# Side-chain changes in a nanobody against Arabidopsis RRP4

This site on RRP4, a subunit of the RNA exosome of Arabidopsis thaliana, poses a problem of mixed chemistry. Nonpolar side chains on its helices and strands lie among basic, acidic and neutral polar groups, so a binder must cover hydrophobic surface without leaving buried polar atoms unpaired. All structures and effects described here are predicted, and none rests on a binding measurement.

Target sequence: MVMRKLQLPLSQTQKVRFERAIERLQSLSSSANSDASVIVTDSIPVNHDDAFLKGHGTSEVDGELLATVCGVVERVDKLVYVRTLRARYKPEVGDIVVGRVIEVAQKRWRVELNFNQDGVLMLSSMNMPDGIQRRRTSVDELNMRNIFVEHDVVCAEVRNFQHDGSLQLQARSQKYGKLEKGQLLKVDPYLVKRSKHHFHYVESLGIDLIIGCNGFIWVGEHVEVRDPMAIDDQKDEEMISSSSTGKEQSHIPLETRQTICRIGNAIRVLSNLGFTVTLEVIMETVNLSNSKNIDIHDMLGSEFHVVVAENEAERRRTKRKK

Starting nanobody: QVQLVESGGGLVQAGGSLRLSCAASGRTFSMYGMAWFRRAPGKEREFVAAISDSGEYTYYTDSVKGRFTISRDHAKNTVSLQMNSLRPEDTAVYYCAAQAYWLNEYSIYDSWGQGTRVTVSA

This is the structural model for those sequences.
């Protein structure tokens, strides 16, 4: 676990509570020194009675193992090394990513992903907006701005690396593409762990959550993925519904907007504290804000940050005793 | 609720520059997305520019891209619109707006200023 230093002003009692929570979290780490942050010249605890191998970012001086770079201590068998924390995304093929379009170019879009270079989404590497798989035509090339324009938020998959080091993206499934009616959040990529499930539907709230491997996270109103056969059956029903005047009042967009913002603020608090961002921890943080009657706009305040840190310490303590 | 007060409007010649400012009051300014809209005589209010609650993302209507720059200052609780290369068609009353539950630039804005007049002469 990597802990960030909280930059919010804390009262004396908040400071004591926060420090206790941090100490508790550090003591609960089963590999306390394997995830510990270090700066240059910090001492890295090792058992000198056992053999160990000095790895990257370490040096032995006067019988002590010292960090020579900033990062997180990791231990593999007898090897002890320091892995640097990276603010930028380190891509892997197959990663689910969320990004923002920064350029519409010939036959491609450039997408910002918090990587050293942009992502590239080729027109040939995506589903067409109508959802029908077909070969791309000259007309499609001329109408690329009808698909994505600058600042659009998109979800895609890393396909491979280009020869110049940029990322080739693909969006050939209905779950990829333009993201609308939601909020984009950015966290440091090391706070996101790769898993099998990066697309989450919170059915009780009607919310889609996409946790991009690059640390870009989408929280938005749920969008039904359409089967072409189901679309034909539903098309008449939707056309009748969409033609109804006053439909805005039958939607409750304010309530959904509030829910999206509460989830977004939970993510921001977790990021500020340096906690790994998962669906479980996000929803626990949201529930905590509700149980404490914290207004959405107050969630970014000092007290709620302390409350979240205390709650995480207790949550991890309970899990270890099981 | 946030209160918004615009300033910096006035008369300017075509090709000139003007900086609009919007002062916001309220304990949660950092949670508001901010935008500028304008209303030309005889026309409906139209979107000009928006900036996210964090300040990291901006959006501009096509007619002002490259000429206008929106920015915000969390320490001063202000949002600004730097308007360069002004054209007579930019003549309008400019309104500052806030979105209490920021999602994106086209969602509903629930707080509005009184407006500041910008006149661009030929």
């Amino acid at each position: 676990m990597v802990m960030r230093k909280l930059q919010l002003p804390l009262s004396q009692t908040q400071k004591v509570r926060f420090e206790r929570a941090i100490e508790r979290l550090q003591s609960l780490s089963s590999s306390a020194n394997s995830d510990a942050s270090v700066i240059v010249t910090d001492s890295i605890p090792v058992n000198h009675d056992d053999a160990f191998l000095k790895g990257h970012g370490t040096s032995e001086v006067d019988g002590e193992l010292l960090a020579t770079v900033c990062g997180v201590v990791e231990r593999v068998d007898k090897l002890v090394y320091v892995r640097t924390l990276r603010a930028r995304y380190k891509p892997e093929v197959g990663d689910i990513v969320v990004g923002r379009v920064i350029e519409v170019a010939q036959k491609r879009w450039r997408v910002e992903l918090n990587f050293n270079q942009d992502g590239v989404l080729m027109l040939s590497s995506m589903n067409m907006p109508d959802g029908i798989q077909r070969r791309r035509t000259s007309v499609d090339e001329l109408n690329m701005r009808n698909i994505f324009v600058e600042h659009d938020v998109v979800c895609a998959e890393v396909r491979n690396f280009q020869h110049d080091g940029s990322l080739q993206l693909q969006a050939r499934s209905q779950k990829y593409g333009k993201l609308e009616k939601g909020q984009l959040l950015k966290v440091d990529p090391y706070l996101v762990k790769r898993s099998k499930h990066h697309f989450h539907y919170v059915e009780s709230l009607g919310i889609d959550l996409i946790i991009g491997c690059n640390g870009f996270i989408w929280v938005g109103e749920h969008v039904e993925v359409r089967d072409p056969m189901a679309i034909d059956d539903q098309k008449d029903e939707e056309m009748i519904s969409s033609s109804s005047t006053g439909k805005e009042q039958s939607h409750i967009p304010l309530e959904t907007r509030q829910t999206i913002c509460r989830i977004g603020n939970a993510i921001r608090v977790l990021s500020n504290l340096g906690f790994t961002v998962t669906l479980e921890v996000i929803m626990e943080t949201v529930n905590l804000s509700n149980s404490k009657n914290i207004d959405i706009h107050d969630m970014l305040g000092s007290e709620f940050h302390v409350v979240v840190a205390e709650n995480e310490a207790e949550r991890r303590r309970t899990k270890r005793k099981k | 609720q946030v209160q918004l007060v615009e300033s910096g409007g006035g008369l300017v010649q075509a090709g000139g520059s003007l900086r609009l400012s919007c002062a916001a009051s309220g304990r949660t300014f950092s949670m508001y997305g901010m935008a500028w809209f304008r209303r030309a005589p005889g026309k409906e209010r139209e979107f000009v520019a928006a900036i996210s609650d964090s300040g990291e993302y901006t959006y501009y209507t096509d007619s002002v891209k490259g000429r206008f720059t929106i920015s915000r200052d969390h320490a001063k609780n202000t949002v600004s619109l730097q308007m360069n290369s002004l054209r007579p068609e930019d003549t309008a009353v400019y309104y500052c707006a806030a979105q209490a539950y920021w999602l994106n630039e086209y969602s509903i804005y629930d707080s509005w200023g009184q407006g500041t007049r910008v006149t661009v002469s030929a």

Numbering is sequential along each chain and follows no antibody scheme. Each mutant is made from, and compared with, the current lead, initially the starting nanobody. Changed residues always belong to the binder.

## Tyr101 to Pro

Changing Tyr101 to Pro in CDR3 is predicted to be severely damaging. The tyrosine lies against target Leu254, Arg257, Gln258, Cys261 and Ile296 and hydrogen-bonds to Gln258, whereas the mutant cannot be placed reliably. Proline removes the aromatic ring and restricts the backbone, and either could be responsible.

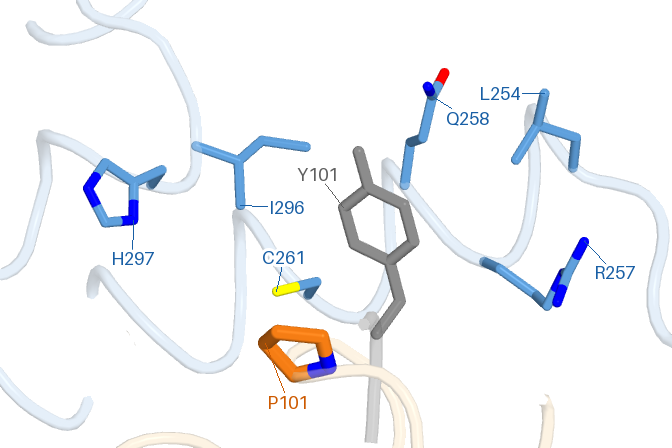
Tyr101 to Pro, with the old side chain in gray, the new one in orange, and target Leu254, Arg257, Gln258, Cys261, Ile296 and His297 in blue. Here and below, any dashes link polar atoms that lie close in one sampled model; some don't hold up in repeat predictions, and the text doesn't count them.

## Ile108 to Met

Ile108 to Met, also in CDR3, leaves predicted affinity about the same and is not kept. Isoleucine only grazes target Arg257; methionine finds no lasting partner, and the binder shifts position. There seems to be little nonpolar contact here to lose.

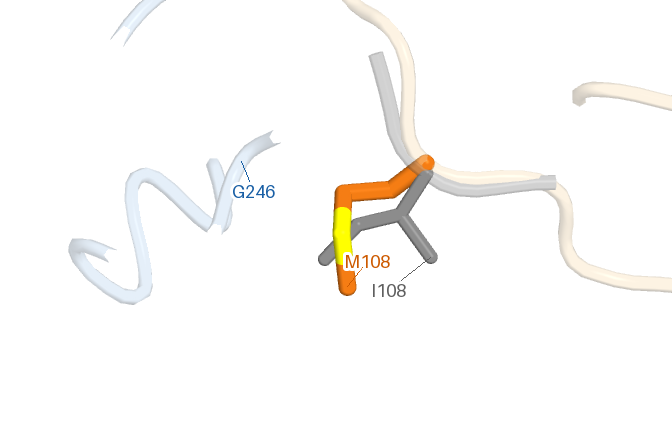
Ile108 to Met, with the old binder overlaid on the new pose and target Gly246 shown.

## Ile108 to Asp

With Ile108 changed to Asp, the nanobody is predicted to bind more tightly and becomes the current lead. A marginal contact with target Arg257 gives way to an equally light one with His251. The binder also moves: its Leu103 meets target Lys181, and its Asn104 backbone hydrogen-bonds to the backbone of target Lys181 and Gly182. The gain may come from this reseating of the loop.

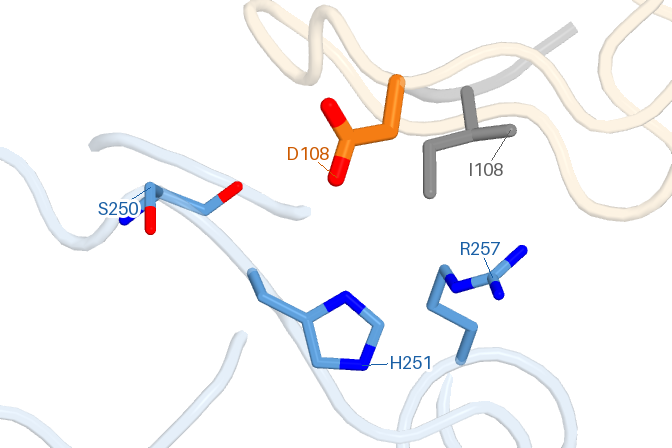
Ile108 to Asp beside target Ser250, His251 and Arg257.

## Glu105 to Ser and Asp108 to Ser

Combining Glu105 to Ser with Asp108 to Ser is predicted to be tolerated, without gain, so the current lead stands. In CDR3, Glu105 forms a salt bridge with target Lys178 but sits near the acidic Asp152 and Glu180. Serine gives up both attraction and repulsion, merely brushing target Lys181 and Ser244, while Ser108 skims Ser250, His251, Ile252 and Arg257. The pose shifts, and contacts gained and lost elsewhere may cancel.

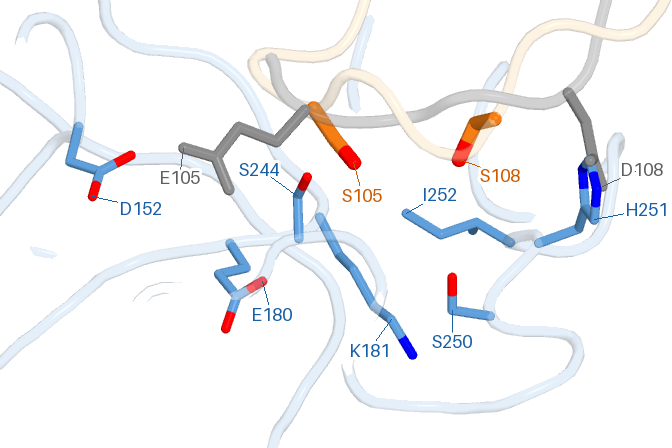
Glu105 to Ser and Asp108 to Ser, with target Asp152, Glu180, Lys181, Ser244, Ser250, His251 and Ile252.

## Glu56 to Asp and Asp110 to Glu

Glu56 to Asp in CDR2, together with Asp110 to Glu in CDR3, is expected to hurt greatly. In the current lead, Glu56 hardly reaches target Lys186, while Asp110 forms a salt bridge with target Arg257. The mutant keeps both charges yet has no dependable bound arrangement. A longer side chain might disturb that bridge, but the two changes cannot be separated.

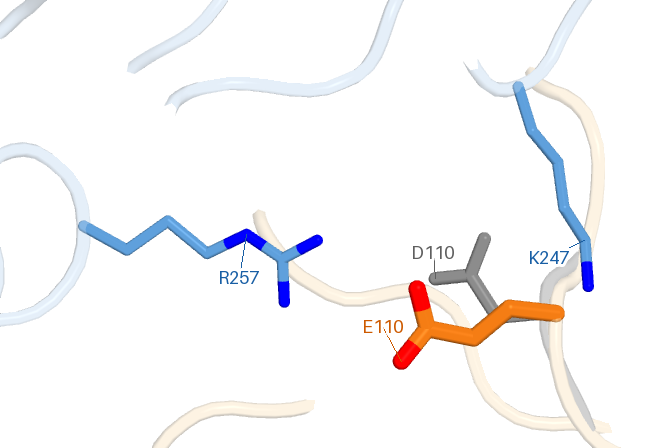
Asp110 to Glu, with the old binder overlaid on the new pose and target Lys247 and Arg257 shown.

## Tyr101 to Asp and Glu105 to Ala

Predicted affinity is far lower for Tyr101 to Asp with Glu105 to Ala, and no credible complex emerges. A short acid replaces the ring that covers the target helix around Arg257, and alanine cannot pair with target Lys178. The result fits a need for the ring, although this mutant does not isolate it.

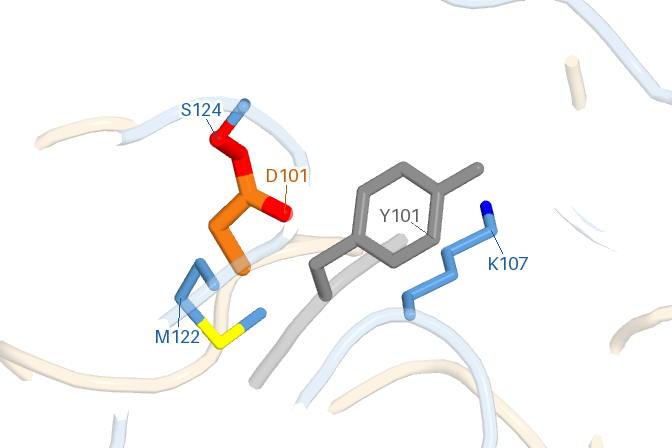
Tyr101 to Asp, with the old binder overlaid on the new pose and target Lys107, Met122 and Ser124 shown.

## Asn104 to Phe and Glu105 to Gly

Asn104 to Phe with Glu105 to Gly is predicted to be highly advantageous, and both changes join Asp108 in the current lead. Asn104 rests on target Trp218. Phenylalanine extends this contact to Val153, Gln183 and Leu184 and keeps the backbone hydrogen bonds, while Gly105 lightly touches target Glu180 and Lys181.

Covering a largely nonpolar patch and withdrawing an acid from acidic neighbors could both contribute. Elsewhere, the backbone of binder Ala100 gains a hydrogen bond to target Arg257, and that of binder Trp102 loses its bond to Gln183.

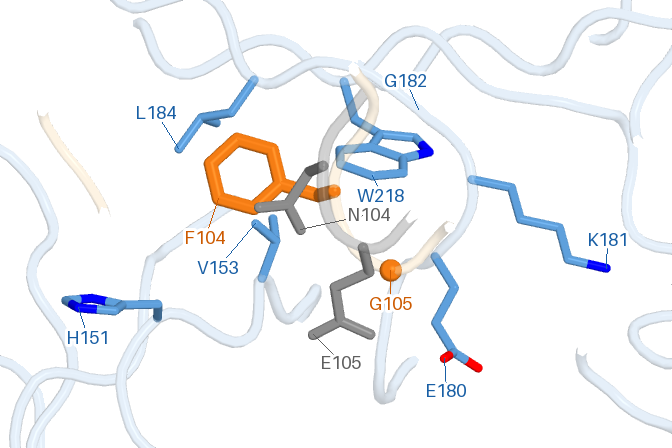
Asn104 to Phe and Glu105 to Gly among target His151, Val153, Glu180, Lys181, Gly182, Leu184 and Trp218.

## Met31 to His

In CDR1, Met31 to His is expected neither to help nor to hurt, and is not carried forward. Methionine lies against target Ile296 and His297. Histidine keeps only His297 but hydrogen-bonds to it, apparently an even trade. New CDR3 contacts with target Gln249 bring no evident benefit.

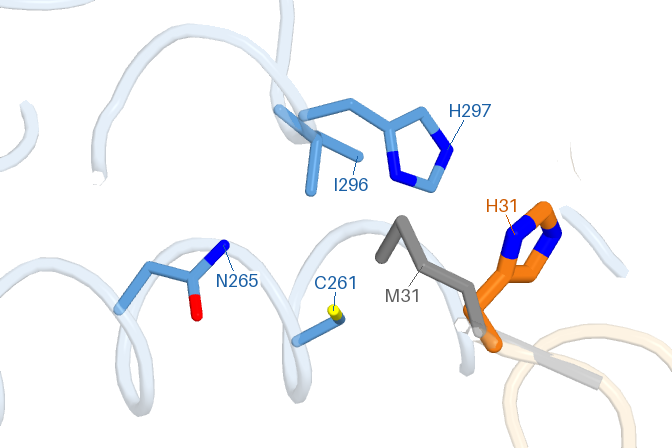
Met31 to His near target Cys261, Asn265, Ile296 and His297.

## Asp108 to Ser

The mutant carrying Asp108 to Ser alone is predicted to bind much more weakly. Asp108 now hydrogen-bonds to target His251, and with serine the binder's placement becomes uncertain. The same change is tolerated alongside Ser105 in the earlier background, where Asp108 only grazes His251, so the aspartate's importance appears to depend on the surrounding loop.

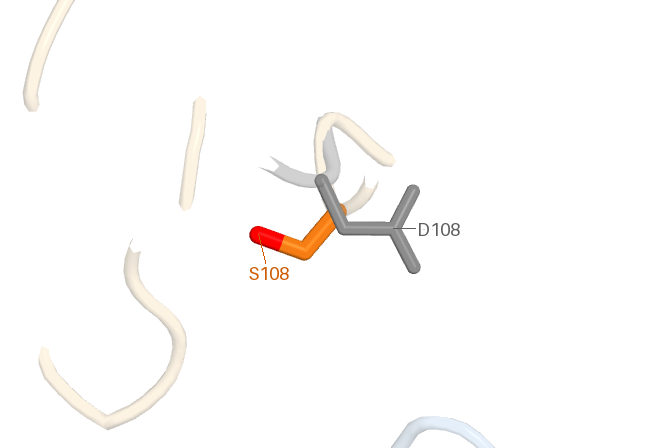
Asp108 to Ser, with the old binder overlaid on the new pose and no target residue near enough to draw.

## Met31 to Phe

Met31 to Phe makes little difference to predicted affinity, so methionine stays. The ring keeps target His297 and exchanges Ile296 for Cys261. Binder Tyr101 also leaves Ile296 and hydrogen-bonds to His297, while binder Glu44 gains a salt bridge with target Lys247. An aromatic ring alone seems to offer no advantage here.

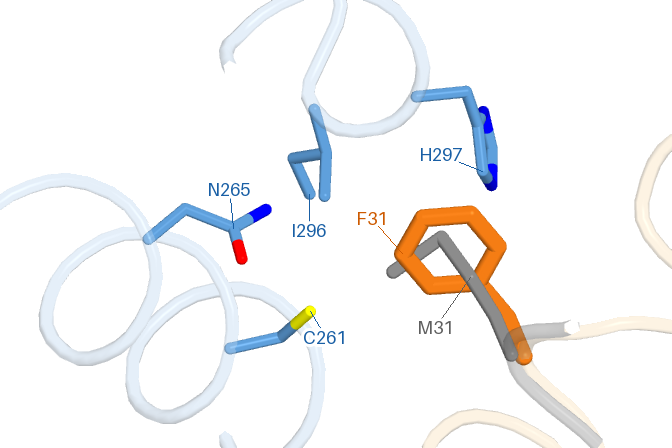
Met31 to Phe near target Cys261, Asn265, Ile296 and His297.

## Met31 to Tyr

Met31 to Tyr is expected to help, and this mutant becomes the current lead. Like phenylalanine, tyrosine leaves target Ile296 and lies against Cys261 and His297, but it also hydrogen-bonds to Asn265. Binder Tyr101 now both rests on and hydrogen-bonds to target His297. The comparison with phenylalanine points to the hydroxyl, acting either through its own bond or through how the neighboring rings settle.

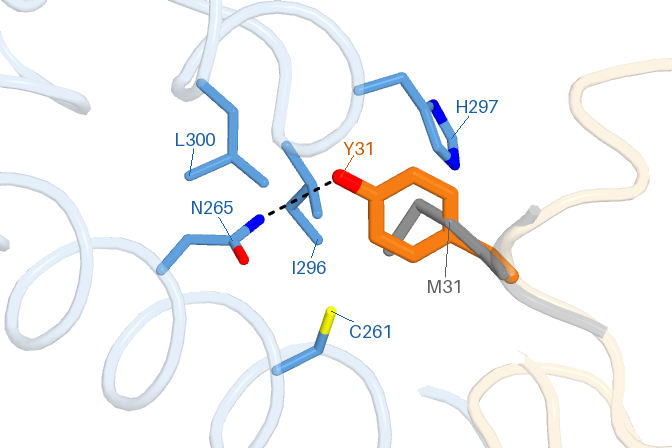
Met31 to Tyr near target Cys261, Asn265, Ile296, His297 and Leu300.

## Gly105 to Glu and Tyr106 to Phe

For Gly105 to Glu with Tyr106 to Phe, predicted affinity is slightly lower, and neither change is kept. Glutamate regains the salt bridge with target Lys178 but again approaches Asp152. Phe106 retains target His251, Ile252 and Arg257, losing the Lys181 contact and the hydrogen bond to the Ile252 backbone. Either change could explain the small cost.

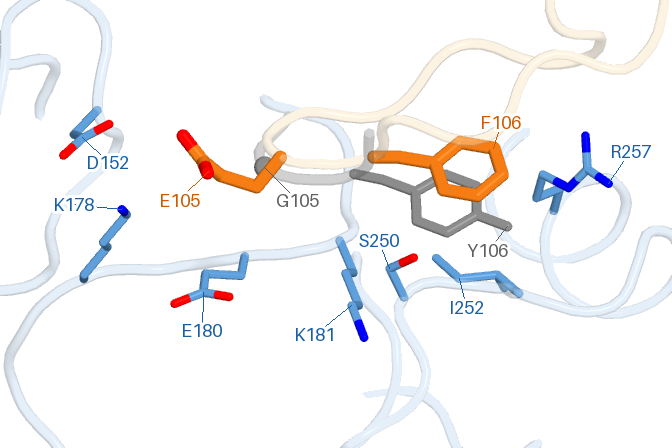
Gly105 to Glu and Tyr106 to Phe, with target Asp152, Lys178, Glu180, Lys181, Ser250, Ile252 and Arg257.

## Tyr101 to Arg and Gly105 to Asn

Pairing Tyr101 to Arg with Gly105 to Asn is predicted to be very damaging. Tyr101 spans target Leu254, Arg257, Gln258, Cys261 and His297, whereas the mutant has no well-defined binding mode. Arginine would bring positive charge near Arg257, and asparagine may crowd the loop near target Glu180 and Lys181. Their shares are unresolved, but every mutant lacking Tyr101 fares badly.

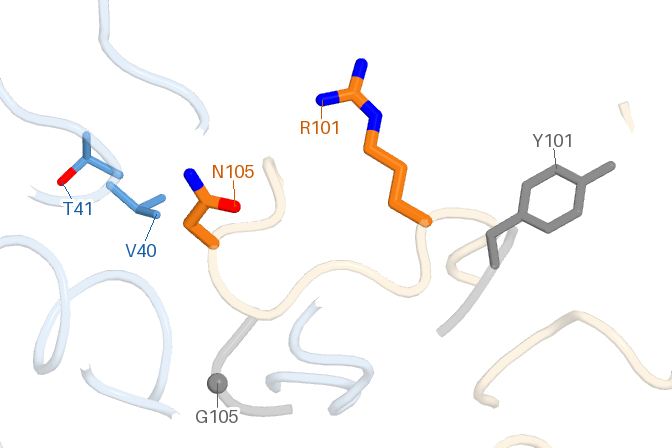
Tyr101 to Arg and Gly105 to Asn, with the old binder overlaid on the new pose and target Val40 and Thr41 shown.

## Glu56 to Phe

Glu56 to Phe is predicted to be neutral and is not adopted. A faint contact with target Lys186 disappears, and the ring finds no consistent partner. Binder Tyr31 also loses its hydrogen bond to target Asn265, suggesting that this bond alone does not explain the benefit of tyrosine.

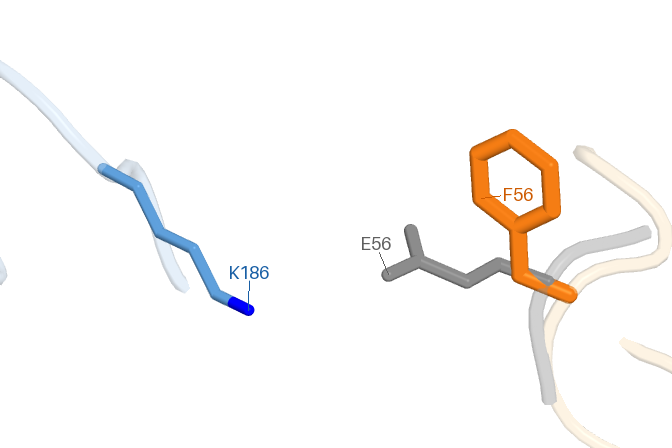
Glu56 to Phe with target Lys186.

## The best design

The best design carries Met31 to Tyr, Asn104 to Phe, Glu105 to Gly and Ile108 to Asp. Its predicted affinity is far higher than that of the starting nanobody, and its interface is modelled with confidence.

Final sequence: QVQLVESGGGLVQAGGSLRLSCAASGRTFSYYGMAWFRRAPGKEREFVAAISDSGEYTYYTDSVKGRFTISRDHAKNTVSLQMNSLRPEDTAVYYCAAQAYWLFGYSDYDSWGQGTRVTVSA

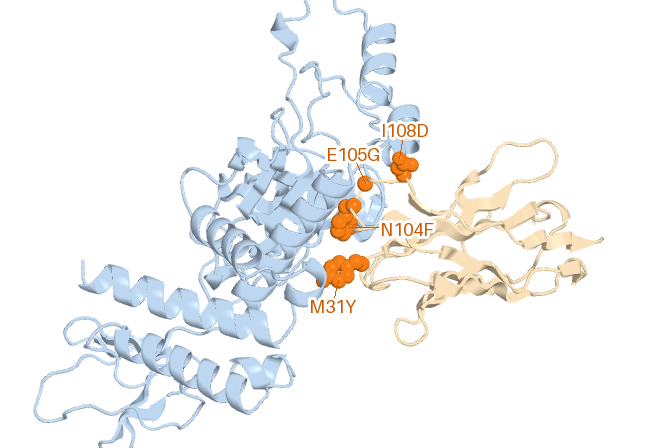
The final complex, with the target in pale blue, the binder in pale orange and side chains that differ from the start as orange spheres.

## What the target wants

The predictions favor an interface carried by aromatic residues in CDR3. Tyr101 covers the target helix from Leu254 to Cys261, with binder Leu103 and Tyr106 also gathered around target Arg257. Phe104, favored together with a small, uncharged Gly105, covers target Val153, Leu184 and Trp218 while its backbone pairs with the adjacent strand. In CDR1, position 31 prefers tyrosine to methionine, histidine or phenylalanine.

Short acids complete the modelled interface: Asp108 meets target His251, and Asp110 pairs with target Arg257. Position 56 appears permissive. The predictions argue most strongly against replacing Tyr101, or Asp108 once Phe104 and Gly105 are present. Paired changes also suggest caution about lengthening Asp110 and, more mildly, about restoring an acid at 105 or removing the Tyr106 hydroxyl.